Predicted effects of edits to a nanobody against a histidine kinase/HSP90-like ATPase domain protein

The target was a histidine kinase/HSP90-like ATPase domain-containing protein from Sphaerisporangium rufum, possibly shown as one domain of the full protein. The binder was a nanobody of 117 residues, and both chains are numbered sequentially from their first residue.

Target sequence: MTETAGTIGTVETMETAETGAVGRMPGIGRLAPAAVTDRTRSLYDLLAEWSRRTRVNVEVWAMPALPVADAVADAVYDVVAEVLRLVETHTAPRTLSFALTTGRGGLRLTICDDGRGAGPAGTARSAEIMKRCFRQVGGTLTVRAVAGEGLTVHGRIRP

Starting nanobody sequence: QVQLQESGGGLVQPGGSLRLSCAASGFTFSDAYMRWYRQAPGEEREFVAFIDPDGDTINYADSVKGRFTISRDNGKNTLYLQMNSLKPEDTAVYFCVAKSLEIGVSWGQGTQVTVSS

The predicted pose of the binder on its target:
């Protein structure tokens, strides 16, 4: 067992924070203080606390350098929370990978785990909750769940 | 079938350059986030570089910043890593890694880079 309870940084961090910000901590620390919102900090806190409690390693591939609208940030937070709850039911997850980016193509959220999940029937209620969260902010969300494989969730808000 | 095929590794002297390629097939490459990782013998895998699907977000490990450049050509389904000013500590197997809705997370087989005089 790793002694990793309580840190996202047990593997690595990374994000879309100002270019070049790489390390065990999320890239939020590289942003100008005025550009970082409480909601982005809350997302990091959610991931970090979950990783500490479950001992599942969280790889943050990207986090936005600029703030997103509050309603969008709330929708992302709620989706992430639902994914984390669902992954707790998976067999043998070791790593959850997270990417949240913004750019010319709008906002993209992708979350994957490497555990073994219940498949489409066992995730249907969670998928509906998450899809509604994104619909409420003008986005779409897709869930890929195959029995015995990890979950992949992809949300998109077009520009 | 998902395939990520790295190439371009080899033996090079310190200060030299190499360009790695990762040819992708079996999935929609233009939807994927891409990373390079490396692993030296007896070491854990280490993040090297990241690029998002559109090329808008690019990040590097501090150890390679200023020397390595990640890029992608979505028309050719290929990811690149230009490695300049190579040092012995860059010696490792280099892996490309893709992440998307379609495939989850998938790893290439790796290509060896050796920097030695």
């Amino acid at each position: 067992m790793t002694e990793t309870a309580g840190t996202i940084g047990t593997v690595e961090t990374m994000e879309t924070a100002e270019t070049g910000a790489v390390g065990r901590m999320p890239g939020i620390g590289r942003l100008a203080p005025a550009a970082v919102t409480d909601r982005t900090r809350s997302l990091y806190d959610l991931l970090a606390e979950w990783s500490r409690r479950t001992r599942v390693n969280v790889e943050v591939w990207a986090m936005p350098a600029l703030p997103v609208a509050d309603a969008v940030a709330d929708a992302v937070y709620d989706v992430v929370a639902e994914v984390l709850r669902l992954v707790e039911t998976h067999t043998a997850p070791r790593t959850l990978s997270f990417a949240l980016t913004t750019g010319r193509g709008g906002l993209r959220l992708t979350i994957c785990d490497d555990g073994r999940g219940a498949g489409p029937a066992g995730t249907a209620r969670s998928a509906e909750i998450m899809k509604r969260c994104f619909r409420q902010v003008g986005g779409t969300l897709t869930v890929r769940a195959v029995a015995g494989e990890g979950l992949t969730v992809h949300g998109r808000i077009r520009p | 079938q998902v395939q990520l095929q790295e190439s371009g590794g080899g033996l090079v002297q310190p200060g030299g350059s190499l360009r790695l390629s990762c040819a992708a097939s079996g999935f929609t490459f233009s939807d994927a986030y891409m990373r390079w990782y490396r692993q030296a013998p007896g070491e854990e895998r280490e993040f090297v570089a990241f690029i998002d699907p559109d090329g808008d977000t690019i990040n590097y490990a501090d150890s390679v910043k200023g020397r390595f450049t990640i890029s992608r050509d979505n028309g050719k389904n290929t990811l690149y890593l230009q490695m300049n000013s190579l040092k012995p500590e860059d010696t490792a197997v280099y892996f490309c890694v893709a992440k998307s809705l379609e495939i989850g997370v998938s790893w290439g087989q790796g290509t060896q880079v050796t920097v030695s005089s």

In the starting model, the nanobody sat on a face built mostly of target strands, with the target's Trp61 near the middle. Binder residues Tyr33, Arg35, Phe50, Val97 and Lys99 all packed on that tryptophan. To one side, binder Asp54 and Asp56 formed salt bridges with target Arg108 and Arg104, and Pro53 packed on Arg108. Binder Tyr37 hydrogen-bonded to target Glu59, and Lys99 to Ser97. At the other side, binder Leu101 packed on target Thr142, Thr152 and His154, while Val105 packed on Cys112.

All of these structures and effects were computed, not measured: each label came from an interface score given by a structure prediction model, and no assay was run.

The first mutant carried E102D in CDR3. The old Glu102 only grazed target Arg144. The edit was predicted to be helpful, and it was carried forward. Asp102 had no more contact than Glu102, but elsewhere binder Tyr33 now packed on target Thr110, and Phe50 and Thr57 on Thr101. The acid was kept and merely shortened, so its own contacts do not explain the gain.

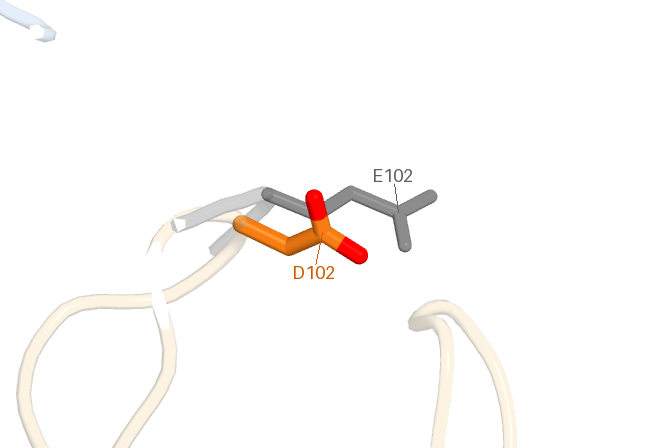
Close-up of E102D, with the old side chain in gray and the new one in orange; no target residue, blue in these views, is close enough to be drawn. Dashes in these pictures mark polar contacts in a single prediction; some don't hold up in repeat predictions, and the text doesn't count them.

The next mutant carried D31E in CDR1. In the parent sequence, Asp31 formed a salt bridge with target Arg108. This edit was also predicted to be helpful and joined the parent sequence. The pose shifted, and Glu31 formed salt bridges with both Arg108 and Arg156. The longer acid probably allowed the second pairing.

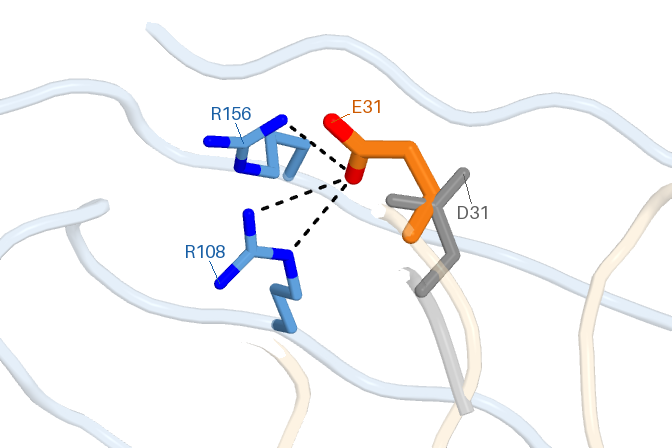
Close-up of D31E, with target residues Arg108 and Arg156.

At the same position, E31V was then tried, replacing the glutamate that bridged target Arg108 and Arg156. It was predicted to be strongly harmful, and the parent sequence stood. Val31 only brushed Arg108, and contacts elsewhere went too: the binder's Arg35 and Tyr37 let go of target Glu59, and Lys99 lost its hydrogen bond to Ser97. An uncharged side chain cannot pair with arginines, which likely accounts for part of the loss.

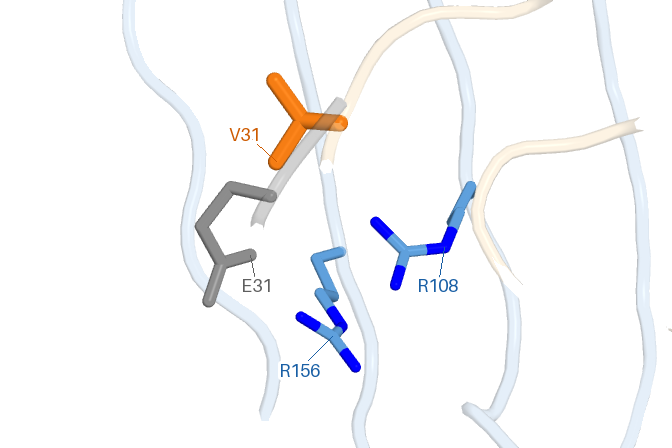
Close-up of E31V, with target residues Arg108 and Arg156.

The following mutant carried L101E in CDR3, where Leu101 packed on target Thr142 and His154. The edit was predicted to be helpful and was kept. Glu101 still packed on both residues, in a shifted pose, and added a hydrogen bond to Thr142. A polar, charged side chain could plausibly gain here because it offers something leucine cannot.

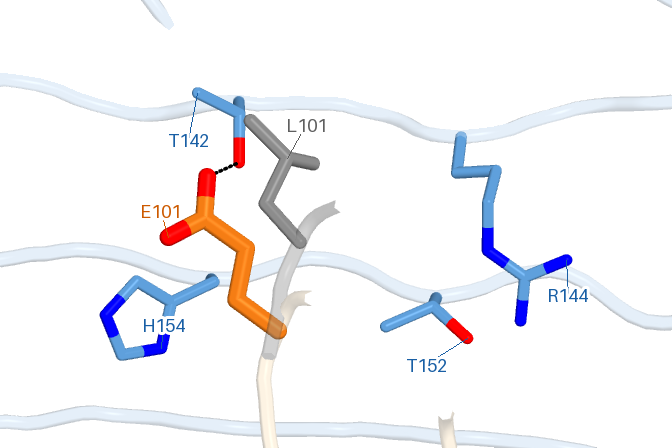
Close-up of L101E, with target residues Thr142, Arg144, Thr152 and His154.

E101Q tested the same site with a side chain of similar size but no charge. Glu101 hydrogen-bonded to target Thr142 and packed on Thr142 and His154. The mutant was predicted to be plainly harmful and was set aside. Gln101 made the same listed contacts in a shifted pose, so the missing negative charge is the likeliest difference.

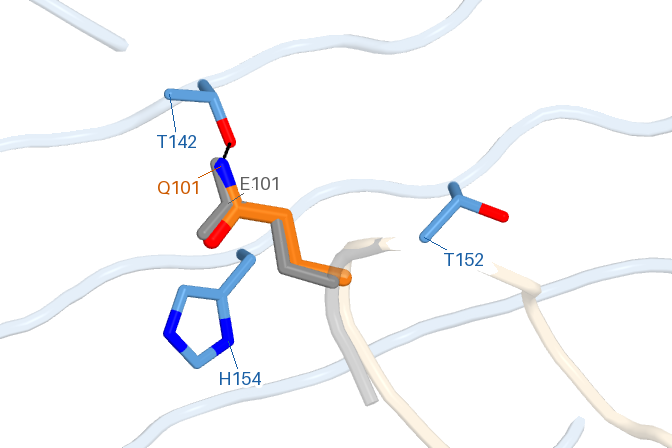
Close-up of E101Q, with target residues Thr142, Thr152 and His154.

A double mutant combined E101Q with I58Q in CDR2. Ile58 had no steady contact with the target, while Glu101 held Thr142 and His154 as before. Together the edits were predicted to be strongly harmful, and the parent sequence was unchanged. Gln58 still touched nothing steadily, and Gln101 now bonded to and packed on His154 alone. Since E101Q was harmful by itself, it probably contributed; the contacts do not show what I58Q added.

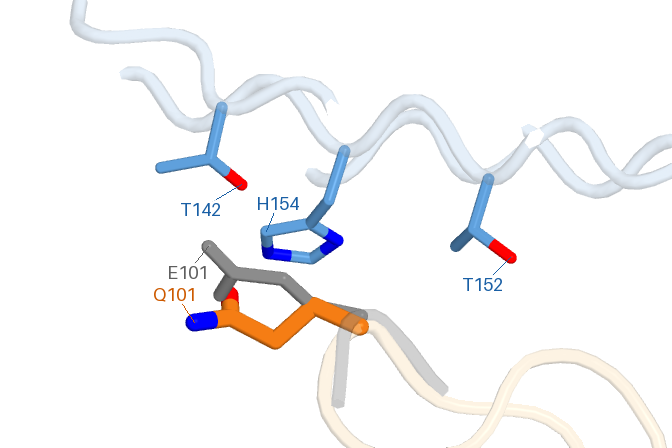
Close-up of E101Q from the double mutant, the old binder laid onto the new pose, with target residues Thr142, Thr152 and His154.

Another double mutant carried R35L in CDR1 and F50S in CDR2. Arg35 formed a salt bridge with target Glu59, hydrogen-bonded to the backbone of Val60 and packed on Trp61; Phe50 packed on Trp61, Ala62 and Thr101. The pair was predicted to be strongly harmful and was dropped. The model could no longer place the binder with confidence, so no new contacts can be read. One edit removed a charge and the other an aromatic ring, and their shares cannot be separated.

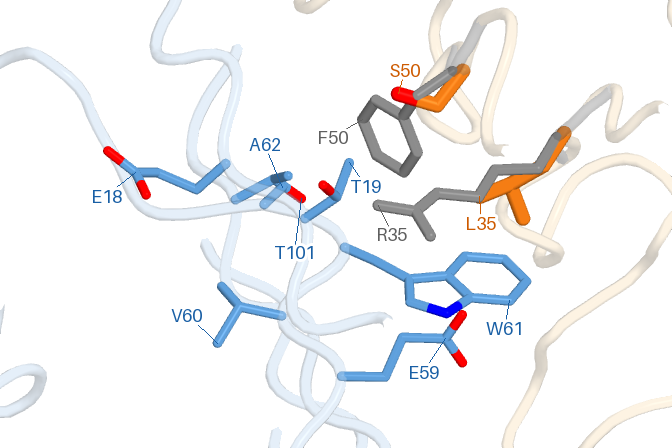
Close-up of R35L and F50S, the variant laid onto the earlier design's pose, with target residues Glu18, Thr19, Glu59, Val60, Trp61, Ala62 and Thr101.

D54E and I58D, both in CDR2, came next. Asp54 formed a salt bridge with target Arg108, its side chain bonded to the backbone of Gly105, and its own backbone bonded to Arg104. Ile58 had no steady contact. The mutant was predicted to be harmless, with no real change, and the parent sequence was retained. Glu54 kept the salt bridge and the backbone bond but lost Gly105, Asp58 touched nothing steadily, and Arg35 lost its salt bridge with Glu59. Keeping the acid at 54 may have preserved most of what mattered there.

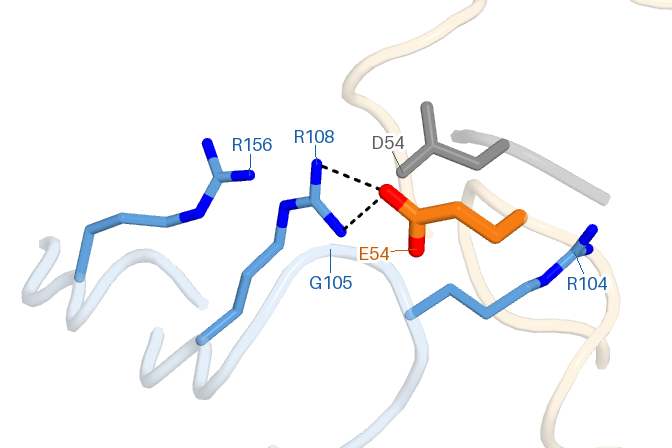
Close-up of D54E, with target residues Arg104, Gly105, Arg108 and Arg156.

E101F returned to CDR3, replacing the glutamate that bonded to target Thr142 and packed on Thr142 and His154. It was predicted to be strongly harmful and was not kept. Phe101 packed on more of the target, namely Thr142, Val143, Arg144, Thr152 and His154, but the hydrogen bond was gone and binder Val105 no longer packed on Cys112. Extra packing apparently did not make up for the lost charge and polarity.

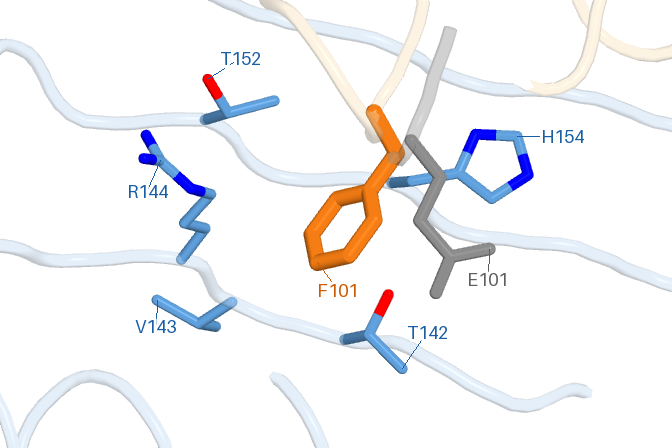
Close-up of E101F, with target residues Thr142, Val143, Arg144, Thr152 and His154.

The next mutant paired F50W with D52P in CDR2. Phe50 packed on target Trp61, Ala62 and Thr101, and Asp52 packed on Thr101. The combination was predicted to be strongly harmful, leaving the parent sequence in place. Again the binder had no reliable placement, so there were no contacts to compare. Tryptophan is bulkier than phenylalanine and proline is more rigid than aspartate; either could have disturbed the loop.

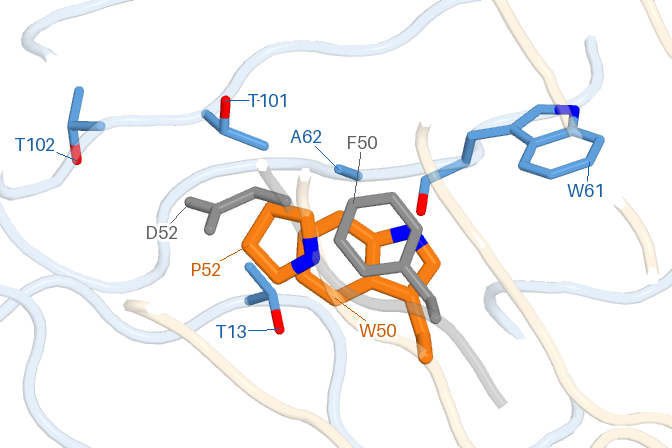
Close-up of F50W and D52P, with target residues Thr13, Trp61, Ala62, Thr101 and Thr102.

I58H changed position 58 alone, where the isoleucine had no steady target contact. The edit was predicted to be strongly harmful and was discarded. His58 made no steady contact either. In the shifted pose, the neighboring binder residue Asn59 packed on target Glu15, and Asp56 stopped packing on Gly103. These small changes do not explain so large an effect.

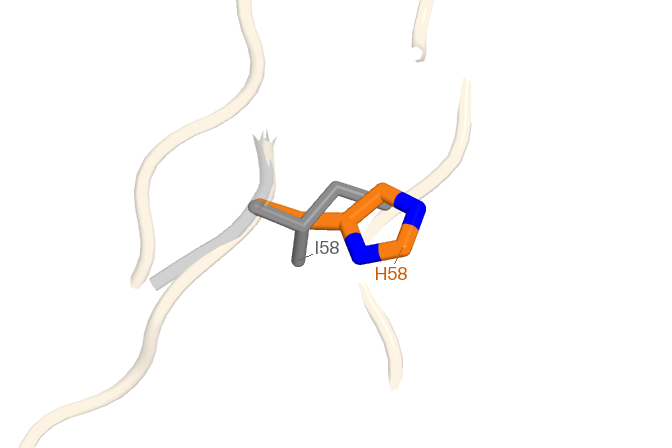
Close-up of I58H, the old binder laid onto the new pose, with no target residue close enough to be drawn.

Two CDR3 edits, I103F and V105I, were then made together. Ile103 barely reached target Arg144, and Val105 packed on Cys112. The pair was predicted to be helpful and entered the parent sequence. Ile105 packed on Trp61 as well as Cys112, Phe103 grazed Arg144 and Thr152, and the backbone of Gly104 gained a hydrogen bond to Thr152. There were losses too: Lys99 gave up its contacts with Ser97 other than a hydrogen bond, and Asp56 its packing on Gly103. The larger hydrophobic side chain at 105 may have helped by reaching Trp61, but the edits were not tested apart.

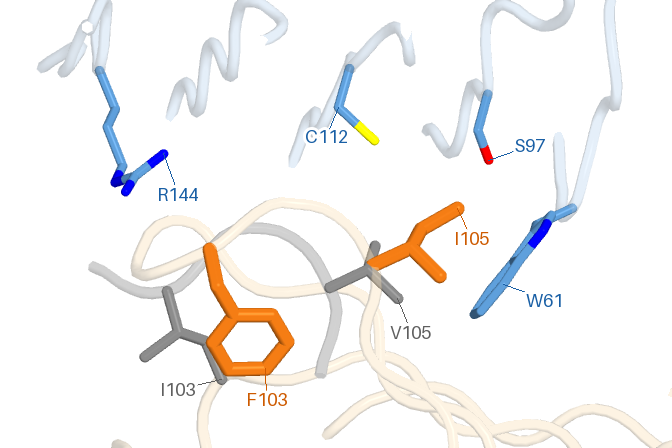
Close-up of V105I and I103F, with target residues Trp61, Ser97, Cys112 and Arg144.

S100Q followed, at a CDR3 serine that lay lightly against target Thr110 and Thr152. It was predicted to be strongly harmful and was rejected. Gln100 had no steady contact, and the shifted pose cost Glu31 both of its salt bridges and Tyr33 its bond to the backbone of Thr101. Arg35 gained a bond to the backbone of Trp61. The extra size of glutamine probably did not suit this spot.

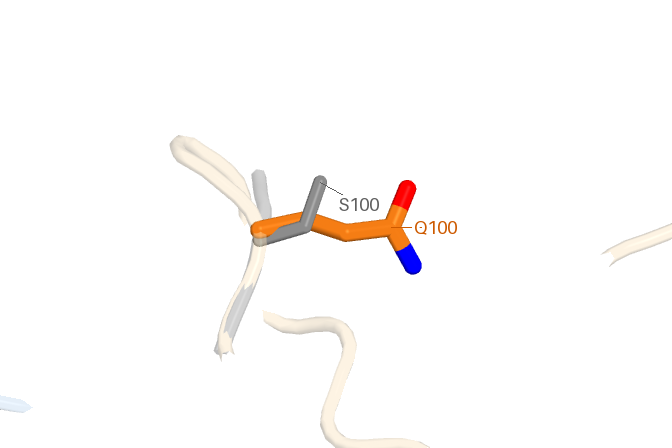
Close-up of S100Q, the old binder laid onto the new pose, with no target residue close enough to be drawn.

A CDR1 double mutant carried E31N and R35S. Glu31 bridged target Arg108 and Arg156, while Arg35 paired with Glu59, bonded to the backbone of Val60 and packed on Trp61. The mutant was predicted to be plainly harmful, so the parent sequence held. Asn31 merely skimmed Arg108, Ser35 kept only the packing on Trp61, and Gly104 lost its backbone bond to Thr152. Tyr37 gained contacts with Trp61, and Phe50 packed on Thr101. Both edits removed charges that had been paired, which likely outweighed those gains, though their shares remain unknown.

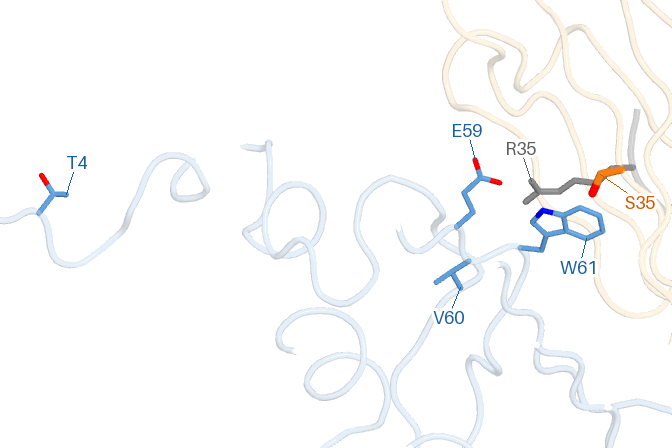
Close-up of R35S, with target residues Thr4, Glu59, Val60 and Trp61.

T57Q was a CDR2 edit at a threonine that lightly touched target Thr101 and Thr102. It was predicted to be harmless, making little difference, and the parent sequence was kept. The Gln57 side chain bonded to the backbone of Met63, and Lys99 packed on Ser97 again. The longer polar side chain evidently found a partner, but without a clear net benefit.

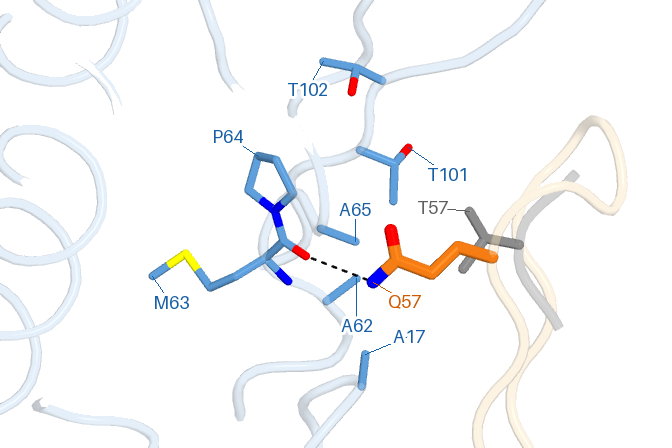
Close-up of T57Q, with target residues Ala17, Ala62, Met63, Pro64, Ala65, Thr101 and Thr102.

G104A altered the CDR3 glycine whose backbone bonded to target Thr152. It was predicted to be strongly harmful and went no further. Ala104 packed on Cys112, and Asp56 and Lys99 regained packing on Gly103 and Ser97, but the bond to Thr152 disappeared. So did Tyr33's contacts with the Thr101 backbone and Thr110, and the backbone bond from Asp102 to Arg144. Even one added methyl group may have been too much here.

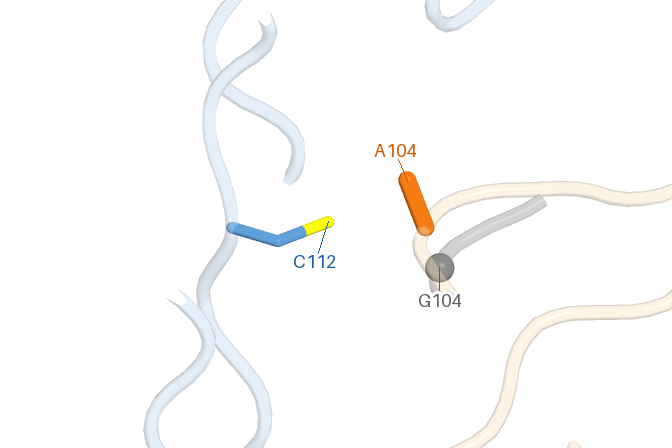
Close-up of G104A, the old binder laid onto the new pose, with target residue Cys112.

The last mutant carried V97Y and K99L in CDR3. Val97 packed on target Trp61; Lys99 packed on Trp61, Ala99 and Thr110 and hydrogen-bonded to Ser97. Together the edits were predicted to be plainly harmful, and neither was adopted. Tyr97 gained packing and a hydrogen bond at Glu59, but Leu99 kept only its packing on Trp61 and Thr110. Tyr33 also lost its bond to the Thr101 backbone, and Gly104 its bond to Thr152. Leucine cannot replace lysine's hydrogen bond, a likely part of the cost.

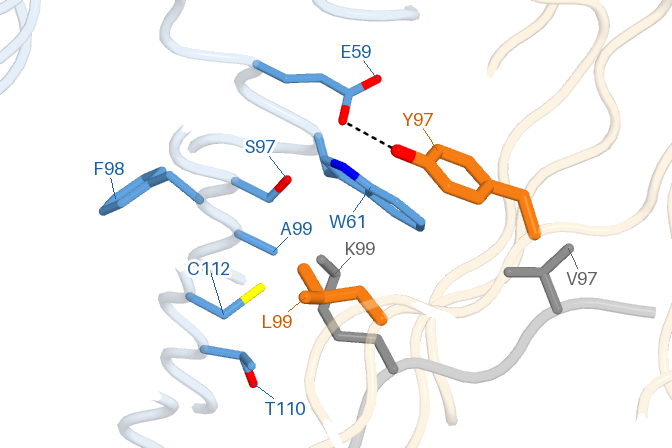
Close-up of K99L and V97Y, with target residues Glu59, Trp61, Ser97, Phe98, Ala99, Thr110 and Cys112.

The best design overall was therefore the parent sequence left by the I103F and V105I pair. It differed from the start by D31E, L101E, E102D, I103F and V105I, which together were predicted to be strongly helpful.

Final nanobody sequence: QVQLQESGGGLVQPGGSLRLSCAASGFTFSEAYMRWYRQAPGEEREFVAFIDPDGDTINYADSVKGRFTISRDNGKNTLYLQMNSLKPEDTAVYFCVAKSEDFGISWGQGTQVTVSS

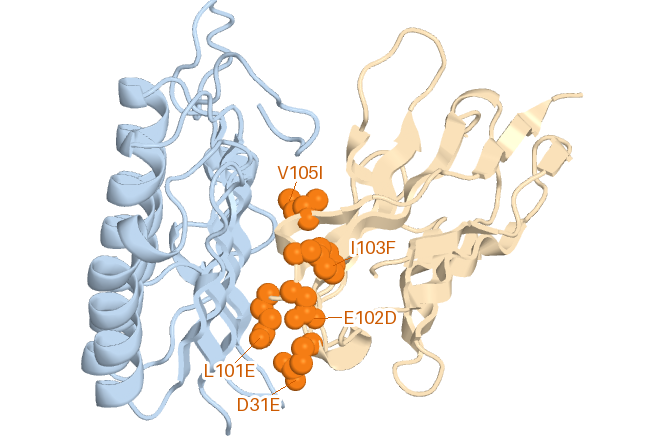
The whole final complex, with the target in pale blue, the binder in pale orange, and the side chains that differ from the start as orange spheres.

The predictions favor a binder that matches this target's charges around a central hydrophobic contact. Binder position 31 wants a long acid facing target Arg108 and Arg156: glutamate was preferred to aspartate, and valine was strongly disfavored. Acids at 54 and 56 face Arg108 and Arg104; glutamate at 54 was tolerated alongside I58D, while 56 was never varied. Position 101, near Thr142 and His154, favors glutamate over leucine, glutamine or phenylalanine, so neither added bulk nor polarity without charge is a good substitute. At 102, the shorter acid was preferred, for reasons the contacts leave open.

Around Trp61, the models support hydrophobic side chains at 50, 97 and 105, with Arg35 pairing with Glu59 and Lys99 reaching Ser97. Changes at 35, 50, 97 and 99 were harmful only as parts of pairs, so the need for each residue is likely but unproven. The benefit of Phe103 with Ile105 is likewise shared. CDR3 should stay small at Ser100 and Gly104, where larger residues were strongly disfavored. Position 57 accepted glutamine. Position 58 deserves caution: it touches nothing steadily, yet histidine there was predicted to be strongly harmful.